# Nanobody variants against a Shewanella chalcone isomerase domain-containing protein

Target, the chalcone isomerase domain-containing protein from Shewanella: MGKVLLLLLLSLSAQAADLDRLHKIGSAEMQYLFWTLYRAELYSAQPDYEASADKALKINYYRDIESDLLIEATVEQWRHLGYSDQQITSWQRHIQGLWPDVREGDSLTLWVNSQGDSYFYFGDKPLGQIQDRTFGEAFLAIWLSERTSEPELRQGLLGLRQ

Starting nanobody (both chains are numbered sequentially): EVQLVESGGGVVQPGRSLRLSCAASGFTISTGYMHWVRQAPGKGLEWIGNIWKGGNTNYNPSLKSLVTISRDDSTNTLYLQMNSLRAEDTAIYYCARSRINITGLDALKGFGASWGKGTLVTVSS

Predicted structure:
Amino acid sequence: MGKVLLLLLLSLSAQAADLDRLHKIGSAEMQYLFWTLYRAELYSAQPDYEASADKALKINYYRDIESDLLIEATVEQWRHLGYSDQQITSWQRHIQGLWPDVREGDSLTLWVNSQGDSYFYFGDKPLGQIQDRTFGEAFLAIWLSERTSEPELRQGLLGLRQ
Amino acid sequence: EVQLVESGGGVVQPGRSLRLSCAASGFTISTGYMHWVRQAPGKGLEWIGNIWKGGNTNYNPSLKSLVTISRDDSTNTLYLQMNSLRAEDTAIYYCARSRINITGLDALKGFGASWGKGTLVTVSS
């Protein structure tokens, strides 16, 4: 009876986002009035941004923000983009209770693979997979859609402002 | 439901000290970002300062030497200590809660901020 087989399953929890294997496409800072709230960085497996490739959005916070406010802001941005209430409710369930409160210096990273699977990380700590393959593109659309509420942020993230 | 109730206002002579209180309910004050703001007659809002969940304080530089913000976690109460009061300190004093740790009135202009009704302080001989 092999007793070694169980030890190999522990490696699955150690898969951190390896942003060093991706190209940094761009970065930009989110402003509120005269305040900088966070710096966002967009990564892709391709040198130019390709929505179908592996990609990641890393948010580096400059402020303490309550997790329920992060969720409320996400929901409001999805409403702004015109998603249905049914879609938004479904996606909101996946993030309810998932994110901790963030403090200055913390980071939250979304990784979306080429098959549409989404993973969140808090710093290096994996928070888990989102069990809905439509989530990743909808979340990224908050920053990357042409209808974003923050067109300057979008341009910086996509490397369009030189 | 978040509620903030200020007390301790009234008429006070110039040169005296006064401590205002803000009783909070509907949340734990030590987990929030609490502010004091005042509005003198005929003037706009003036941010006094804040205290955030770790106990750190920030003050309006023009008022820093005159005020101290503190809180008592056991009574869920925010305090504003004011010293050497002057006629220009006559104002309605508000406590407020923000959900983000930025300073100034900007913290209170959105993000679901909560405001008390205010307490009037009149500095008069």
């Amino acid at each position: 009876m092999g007793k070694v087989l169980l030890l190999l399953l522990l490696s699955l929890s150690a898969q951190a986002a390896d942003l060093d294997r991706l190209h940094k496409i761009g970065s930009a800072e989110m402003q509120y009035l005269f305040w900088t709230l966070y710096r966002a960085e967009l990564y892709s497996a391709q040198p130019d941004y390709e929505a179908s490739a592996d990609k990641a959005l890393k948010i580096n916070y400059y402020r303490d923000i309550e997790s329920d406010l992060l969720i409320e802001a996400t929901v409001e941005q999805w409403r702004h983009l015109g998603y249905s209430d049914q879609q938004i409710t479904s996606w909101q369930r996946h993030i309810q209770g998932l994110w901790p409160d963030v403090r200055e210096g913390d980071s939250l990273t979304l990784w979306v693979n080429s098959q549409g699977d989404s993973y969140f990380y808090f710093g290096d700590k994996p928070l888990g997979q989102i069990q809905d393959r439509t989530f990743g593109e909808a979340f990224l659309a908050i920053w990357l859609s042409e209808r974003t509420s923050e067109p300057e942020l979008r341009q910086g993230l996509l490397g369009l402002r030189q | 439901e978040v509620q903030l109730v200020e007390s301790g206002g009234g008429v006070v002579q110039p040169g005296r000290s006064l401590r205002l209180s803000c009783a909070a309910s509907g949340f734990t004050i030590s987990t929030g970002y609490m502010h004091w703001v005042r509005q003198a007659p005929g003037k706009g809002l003036e941010w006094i300062g804040n205290i955030w969940k770790g106990g750190n304080t920030n003050y309006n530089p023009s008022l820093k030497s005159l005020v101290t913000i503190s809180r008592d976690d056991s009574t869920n109460t925010l305090y504003l200590q004011m010293n050497s009061l002057r006629a220009e300190d006559t104002a309605i004093y508000y406590c407020a809660r923000s959900r983000i740790n930025i300073t100034g009135l900007d913290a209170l202009k959105g993000f679901g901020a909560s405001w008390g009704k205010g307490t009037l302080v009149t500095v008069s001989s």

Every structure and outcome here is a computer model's prediction, not a laboratory measurement.

## I100H and T103Y

Q: In the binder's CDR3 loop, I100 rests against target L37 and I65, while T103 grazes target W35. Could you tell me whether I100H with T103Y improves affinity?

A: No, predicted affinity drops. No reliable pose emerges, so contacts cannot explain why. Histidine may be too polar for the hydrophobic patch, but either change could be responsible.

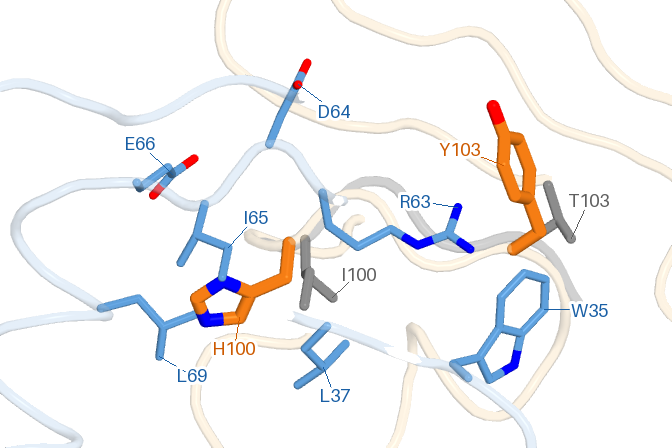
I100H and T103Y on the incumbent's pose near target W35, L37 and I65, with old side chains gray, new ones orange and target residues blue. In every panel, a dashed line is a polar contact in that particular model; a bond that most other predictions lack is treated as absent in the text.

## R99M

Q: R99 in CDR3 forms salt bridges with target E66, D68 and E72 and touches L69. Does R99M represent an improvement in binding?

A: No, a predicted regression, with the binder's placement uncertain. Methionine is long but uncharged, and this acidic cluster probably needs a positive partner.

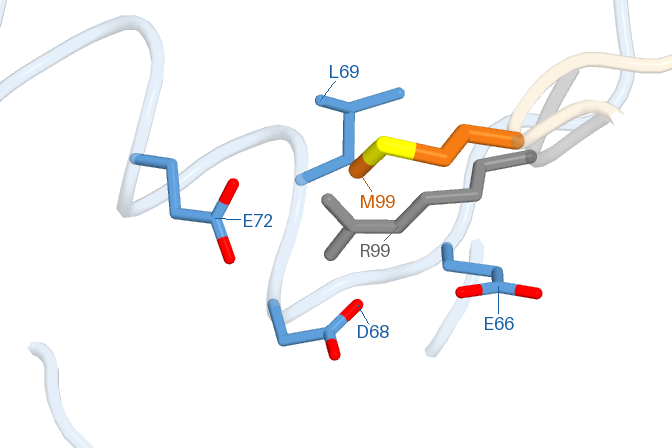
R99M on the incumbent's pose beside target E66, D68, L69 and E72.

## I100R and D106V

Q: Binder I100 touches target L37 and I65. D106, also in CDR3, lies against target L33 and W35 and hydrogen-bonds to Y32 and W35. If I introduce I100R and D106V, does binding go down?

A: Yes, it is predicted to drop, leaving no dependable pose. Placing a charge at a hydrophobic site and removing a hydrogen-bond acceptor could each hurt.

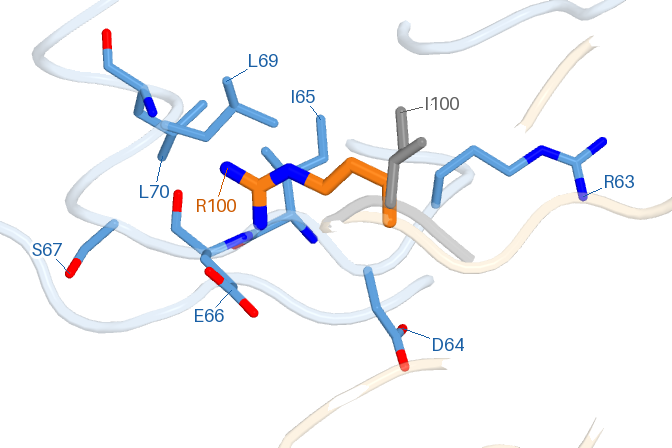
I100R on the incumbent's pose near target R63, I65 and L69.

## I102V and D106L

Q: In CDR3, I102 sits among target Y32, W35 and R63, and D106 hydrogen-bonds to the first two. Would I102V with D106L improve affinity?

A: No, computed affinity falls, and the pose is unresolved. Valine may underfill its site, and leucine's side chain cannot hydrogen-bond, but this candidate does not separate the effects.

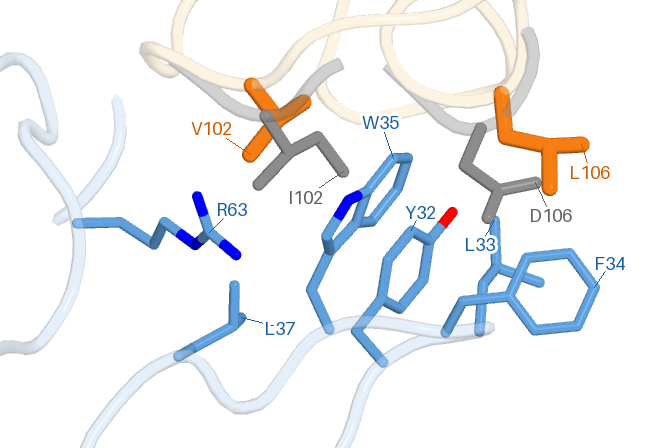
I102V and D106L near target Y32, L33, W35 and R63.

## I102F

Q: Is I102F, which enlarges the binder side chain touching target Y32, W35 and R63, an improvement?

A: No, modelled binding is worse. There are no trustworthy contacts to inspect, though a rigid ring may fit poorly where isoleucine sits, even among aromatic neighbours.

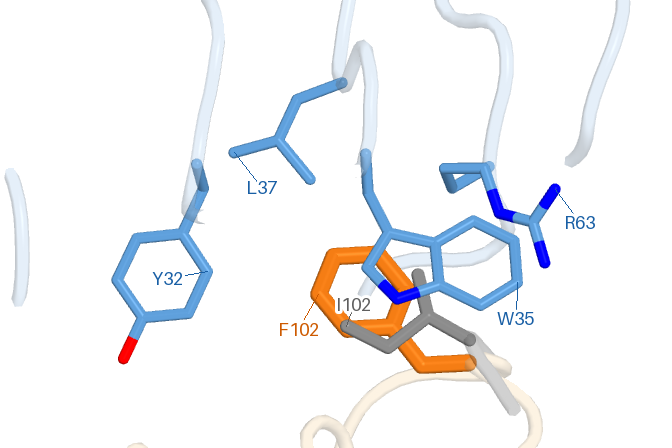
I102F among target Y32, W35, L37 and R63.

## D106L

Q: Binder D106 hydrogen-bonds to target W35 and, through its backbone, to Y32. If I introduce D106L alone, does binding go down?

A: Yes, the prediction is weaker, with no settled pose. Losing the polar carboxylate is a plausible cause, consistent with both paired candidates that remove it. The starting design remains the incumbent.

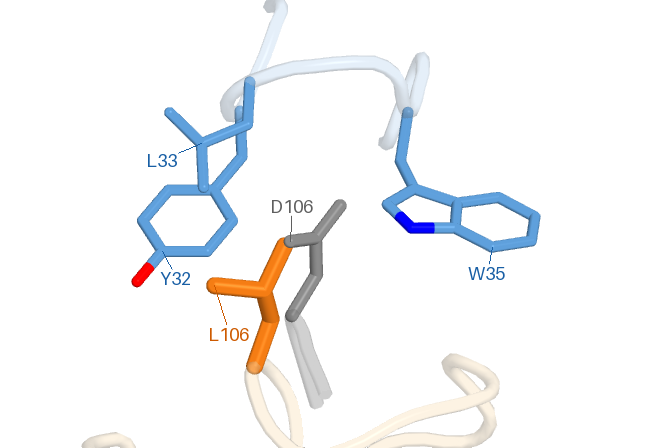
D106L beside target Y32, L33 and W35.

## G110K

Q: G110 in CDR3 only brushes target Y32. Could you tell me whether G110K improves affinity?

A: Yes, predicted affinity improves greatly, and this candidate becomes the incumbent. Binder K110 and D106 now press against target Y32, whose ring probably suits lysine's long, flexible chain and positive tip. The gain comes although binder I100 leaves target L37, and binder N101 and D106 each lose a hydrogen bond, to target D64 and W35 respectively.

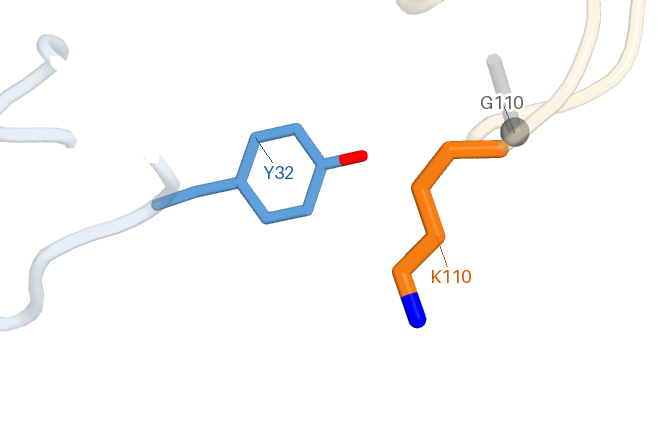
G110K beside target Y32.

## F111Y

Q: F111 in CDR3 nestles against target Y32, L37 and L69. Does F111Y represent an improvement?

A: No, a large predicted regression. Of those three contacts, tyrosine keeps only L69. Its hydroxyl is probably hard to accommodate on this hydrophobic patch and may displace the ring.

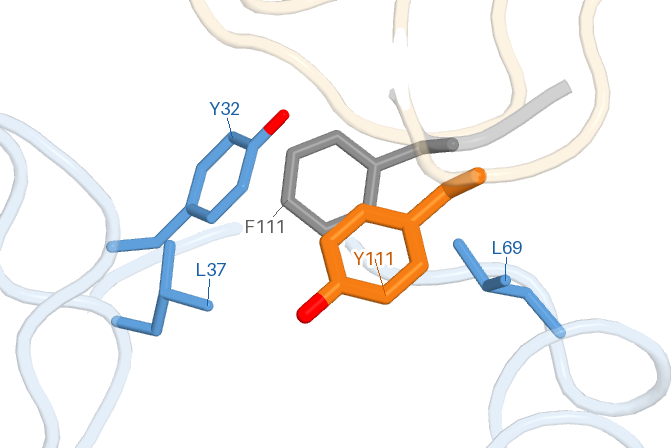
F111Y with target Y32, L37 and L69.

## T103P

Q: T103 in CDR3 hardly reaches target W35. So if I introduce T103P, does binding go down?

A: No, predicted binding goes up, and T103P joins the incumbent. Proline lies against target W35, and binder I100 gains target L69, although binder D106 slips off target Y32. Proline's compact ring may suit the tryptophan surface while steadying the loop.

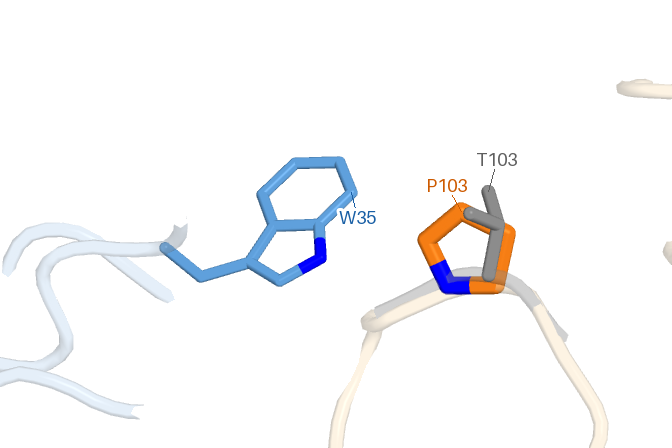
T103P beside target W35.

## N101D and K110I

Q: In CDR3, N101 hydrogen-bonds with target R63 and D64, and K110 leans on target Y32. Would N101D with K110I improve affinity?

A: No, computed affinity drops sharply. Binder D101 gains a salt bridge to target R63 but brings a negative charge close to D64. Binder I110 touches target Y32 and L33. Charge repulsion, the loss of lysine or both may be to blame.

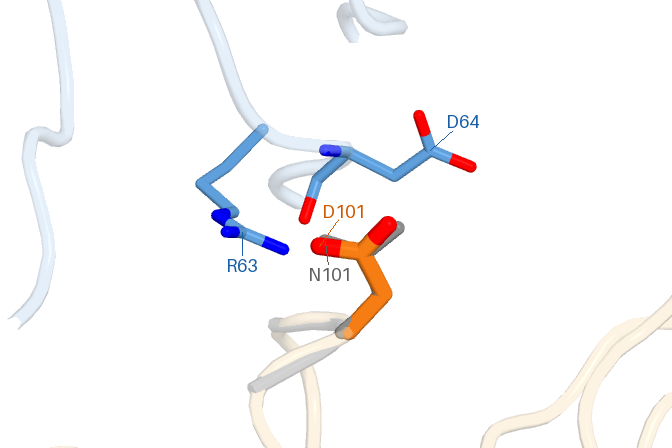
N101D beside target R63 and D64.

## Y33R and K53R

Q: Y33 in CDR1 hydrogen-bonds to target D64 and touches D64 and E66. K53 in CDR2 sits near the similarly charged target R103. Are Y33R and K53R together an improvement?

A: Yes, a predicted improvement, and both enter the incumbent. Binder R33 forms a salt bridge with target E66, and binder R53 forms one with target D64 while staying close to R103. Pairing with this acidic loop probably helps, though neither change can claim the credit alone.

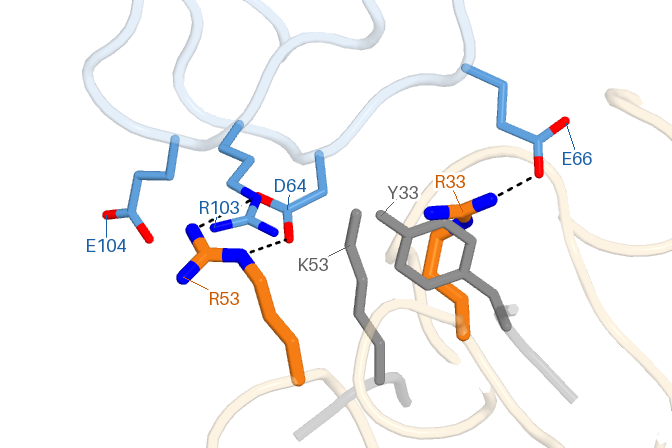
Y33R and K53R near target D64, E66, R103 and E104.

## K110G

Q: Binder K110 rests on target Y32. If I restore glycine with K110G, does binding go down?

A: Yes, it drops in the model. Glycine scarcely reaches target Y32, and binder R33 loses its salt bridge to target E66. The lysine may therefore help position the wider interface.

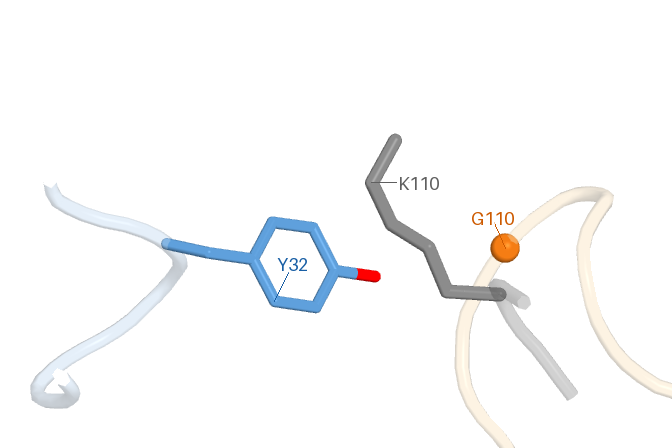
K110G beside target Y32.

## I100F

Q: I100 in CDR3 now contacts target R63, I65 and L69. Could you tell me whether I100F improves affinity?

A: No, predicted affinity falls steeply. Phenylalanine keeps target I65 but trades R63 and L69 for Y32 and L37. Hydrophobicity alone seems insufficient, and isoleucine's smaller, branched shape probably fits better.

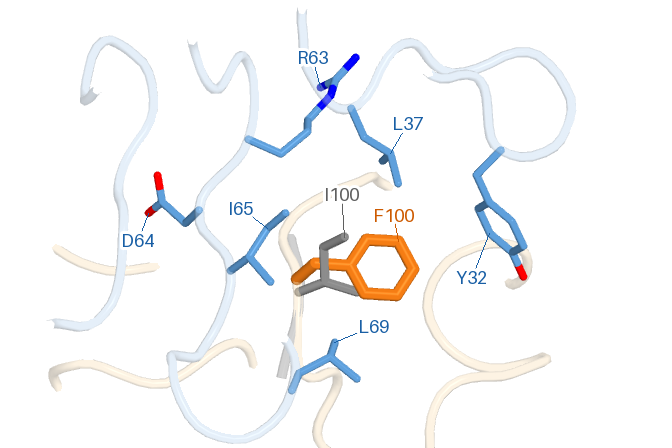
I100F among target Y32, L37, R63, I65 and L69.

## K110P

Q: Does K110P, replacing the CDR3 lysine that lies against target Y32, represent an improvement?

A: No, a large computed regression. Proline still meets target Y32, so that contact alone is not enough. Binder R33 also switches its salt bridge from target E66 to D64. A constrained backbone or the missing charge may alter how the binder sits.

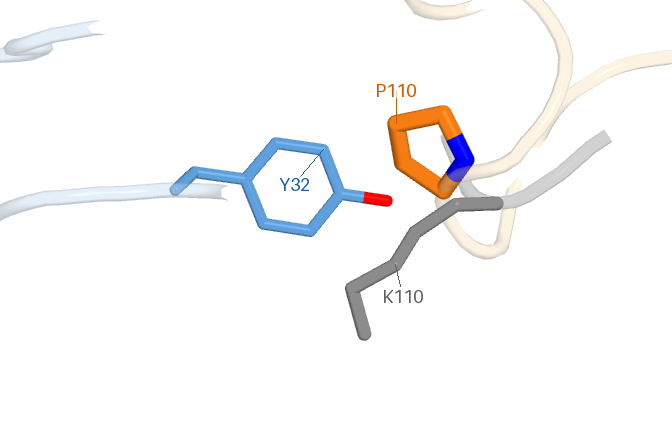
K110P beside target Y32.

## N101S

Q: N101 in CDR3 touches target R63 and D64, hydrogen-bonding largely through its backbone. So if I introduce N101S, does binding go down?

A: No, predicted binding holds about steady, and the incumbent keeps N101. Serine preserves the hydrogen bonds, suggesting that a small, neutral polar side chain is enough here.

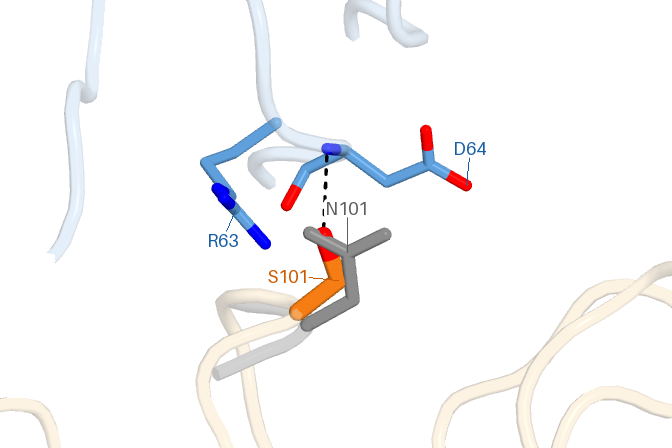
N101S beside target R63 and D64.

## R33G

Q: R33 in CDR1 forms a salt bridge with target E66. Would R33G improve affinity?

A: No, expected affinity drops, so R33 stays. Glycine makes no lasting target contact. The arginine's salt bridge probably contributes, although this does not settle how arginine compares with the original tyrosine.

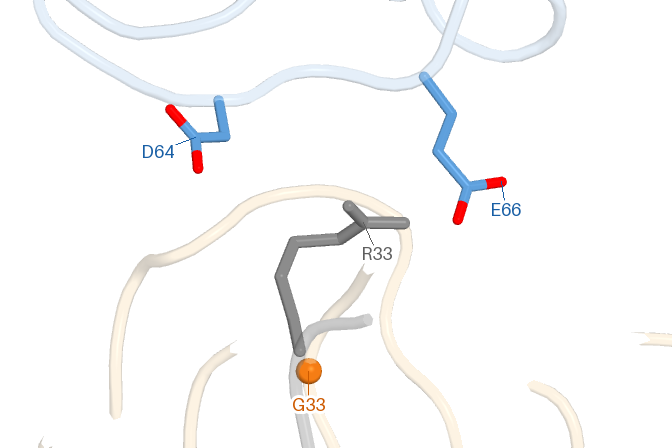
R33G near target D64 and E66.

## The design with Y33R, K53R, T103P and G110K

The last incumbent is the best overall, with a confidently modelled interface and far better predicted binding than the start.

Its sequence: EVQLVESGGGVVQPGRSLRLSCAASGFTISTGRMHWVRQAPGKGLEWIGNIWRGGNTNYNPSLKSLVTISRDDSTNTLYLQMNSLRAEDTAIYYCARSRINIPGLDALKKFGASWGKGTLVTVSS

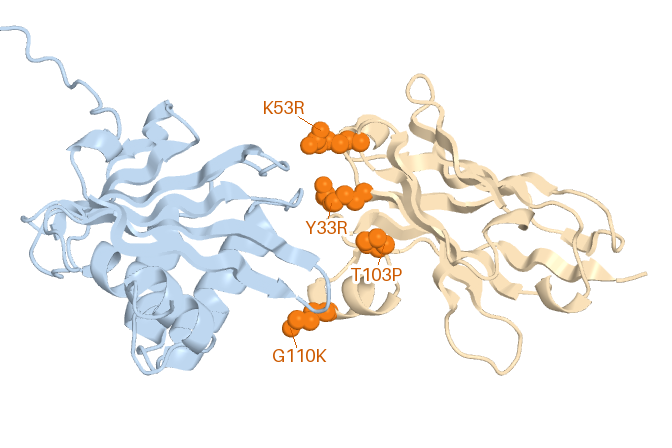
The final complex, with the target pale blue, the binder pale orange and the side chains changed by Y33R, K53R, T103P and G110K as orange spheres.

## What this target wants from a binder

The predictions favor positive side chains facing the target's acidic loop and helix. Binder R33 and R97 pair with target E66, binder R53 with target D64, and binder R99 with target D68 and E72.

They also favor closely fitted packing from CDR3: isoleucine at 100 against target I65 and L69, isoleucine at 102 and proline at 103 against target W35, and phenylalanine at 111 against target Y32 and L69. Lysine fares best of the residues tried at binder position 110, beside target Y32. Binder position 101 accepts asparagine or serine, both of which keep the backbone hydrogen bonds.

On the binder, the predictions argue against phenylalanine at 100 or 102, tyrosine at 111, glycine or proline at 110, methionine at 99 and glycine at 33. They support keeping D106, although that evidence comes only from the starting design. A negative charge at 101, next to target D64, is also suspect, but it is never tested alone.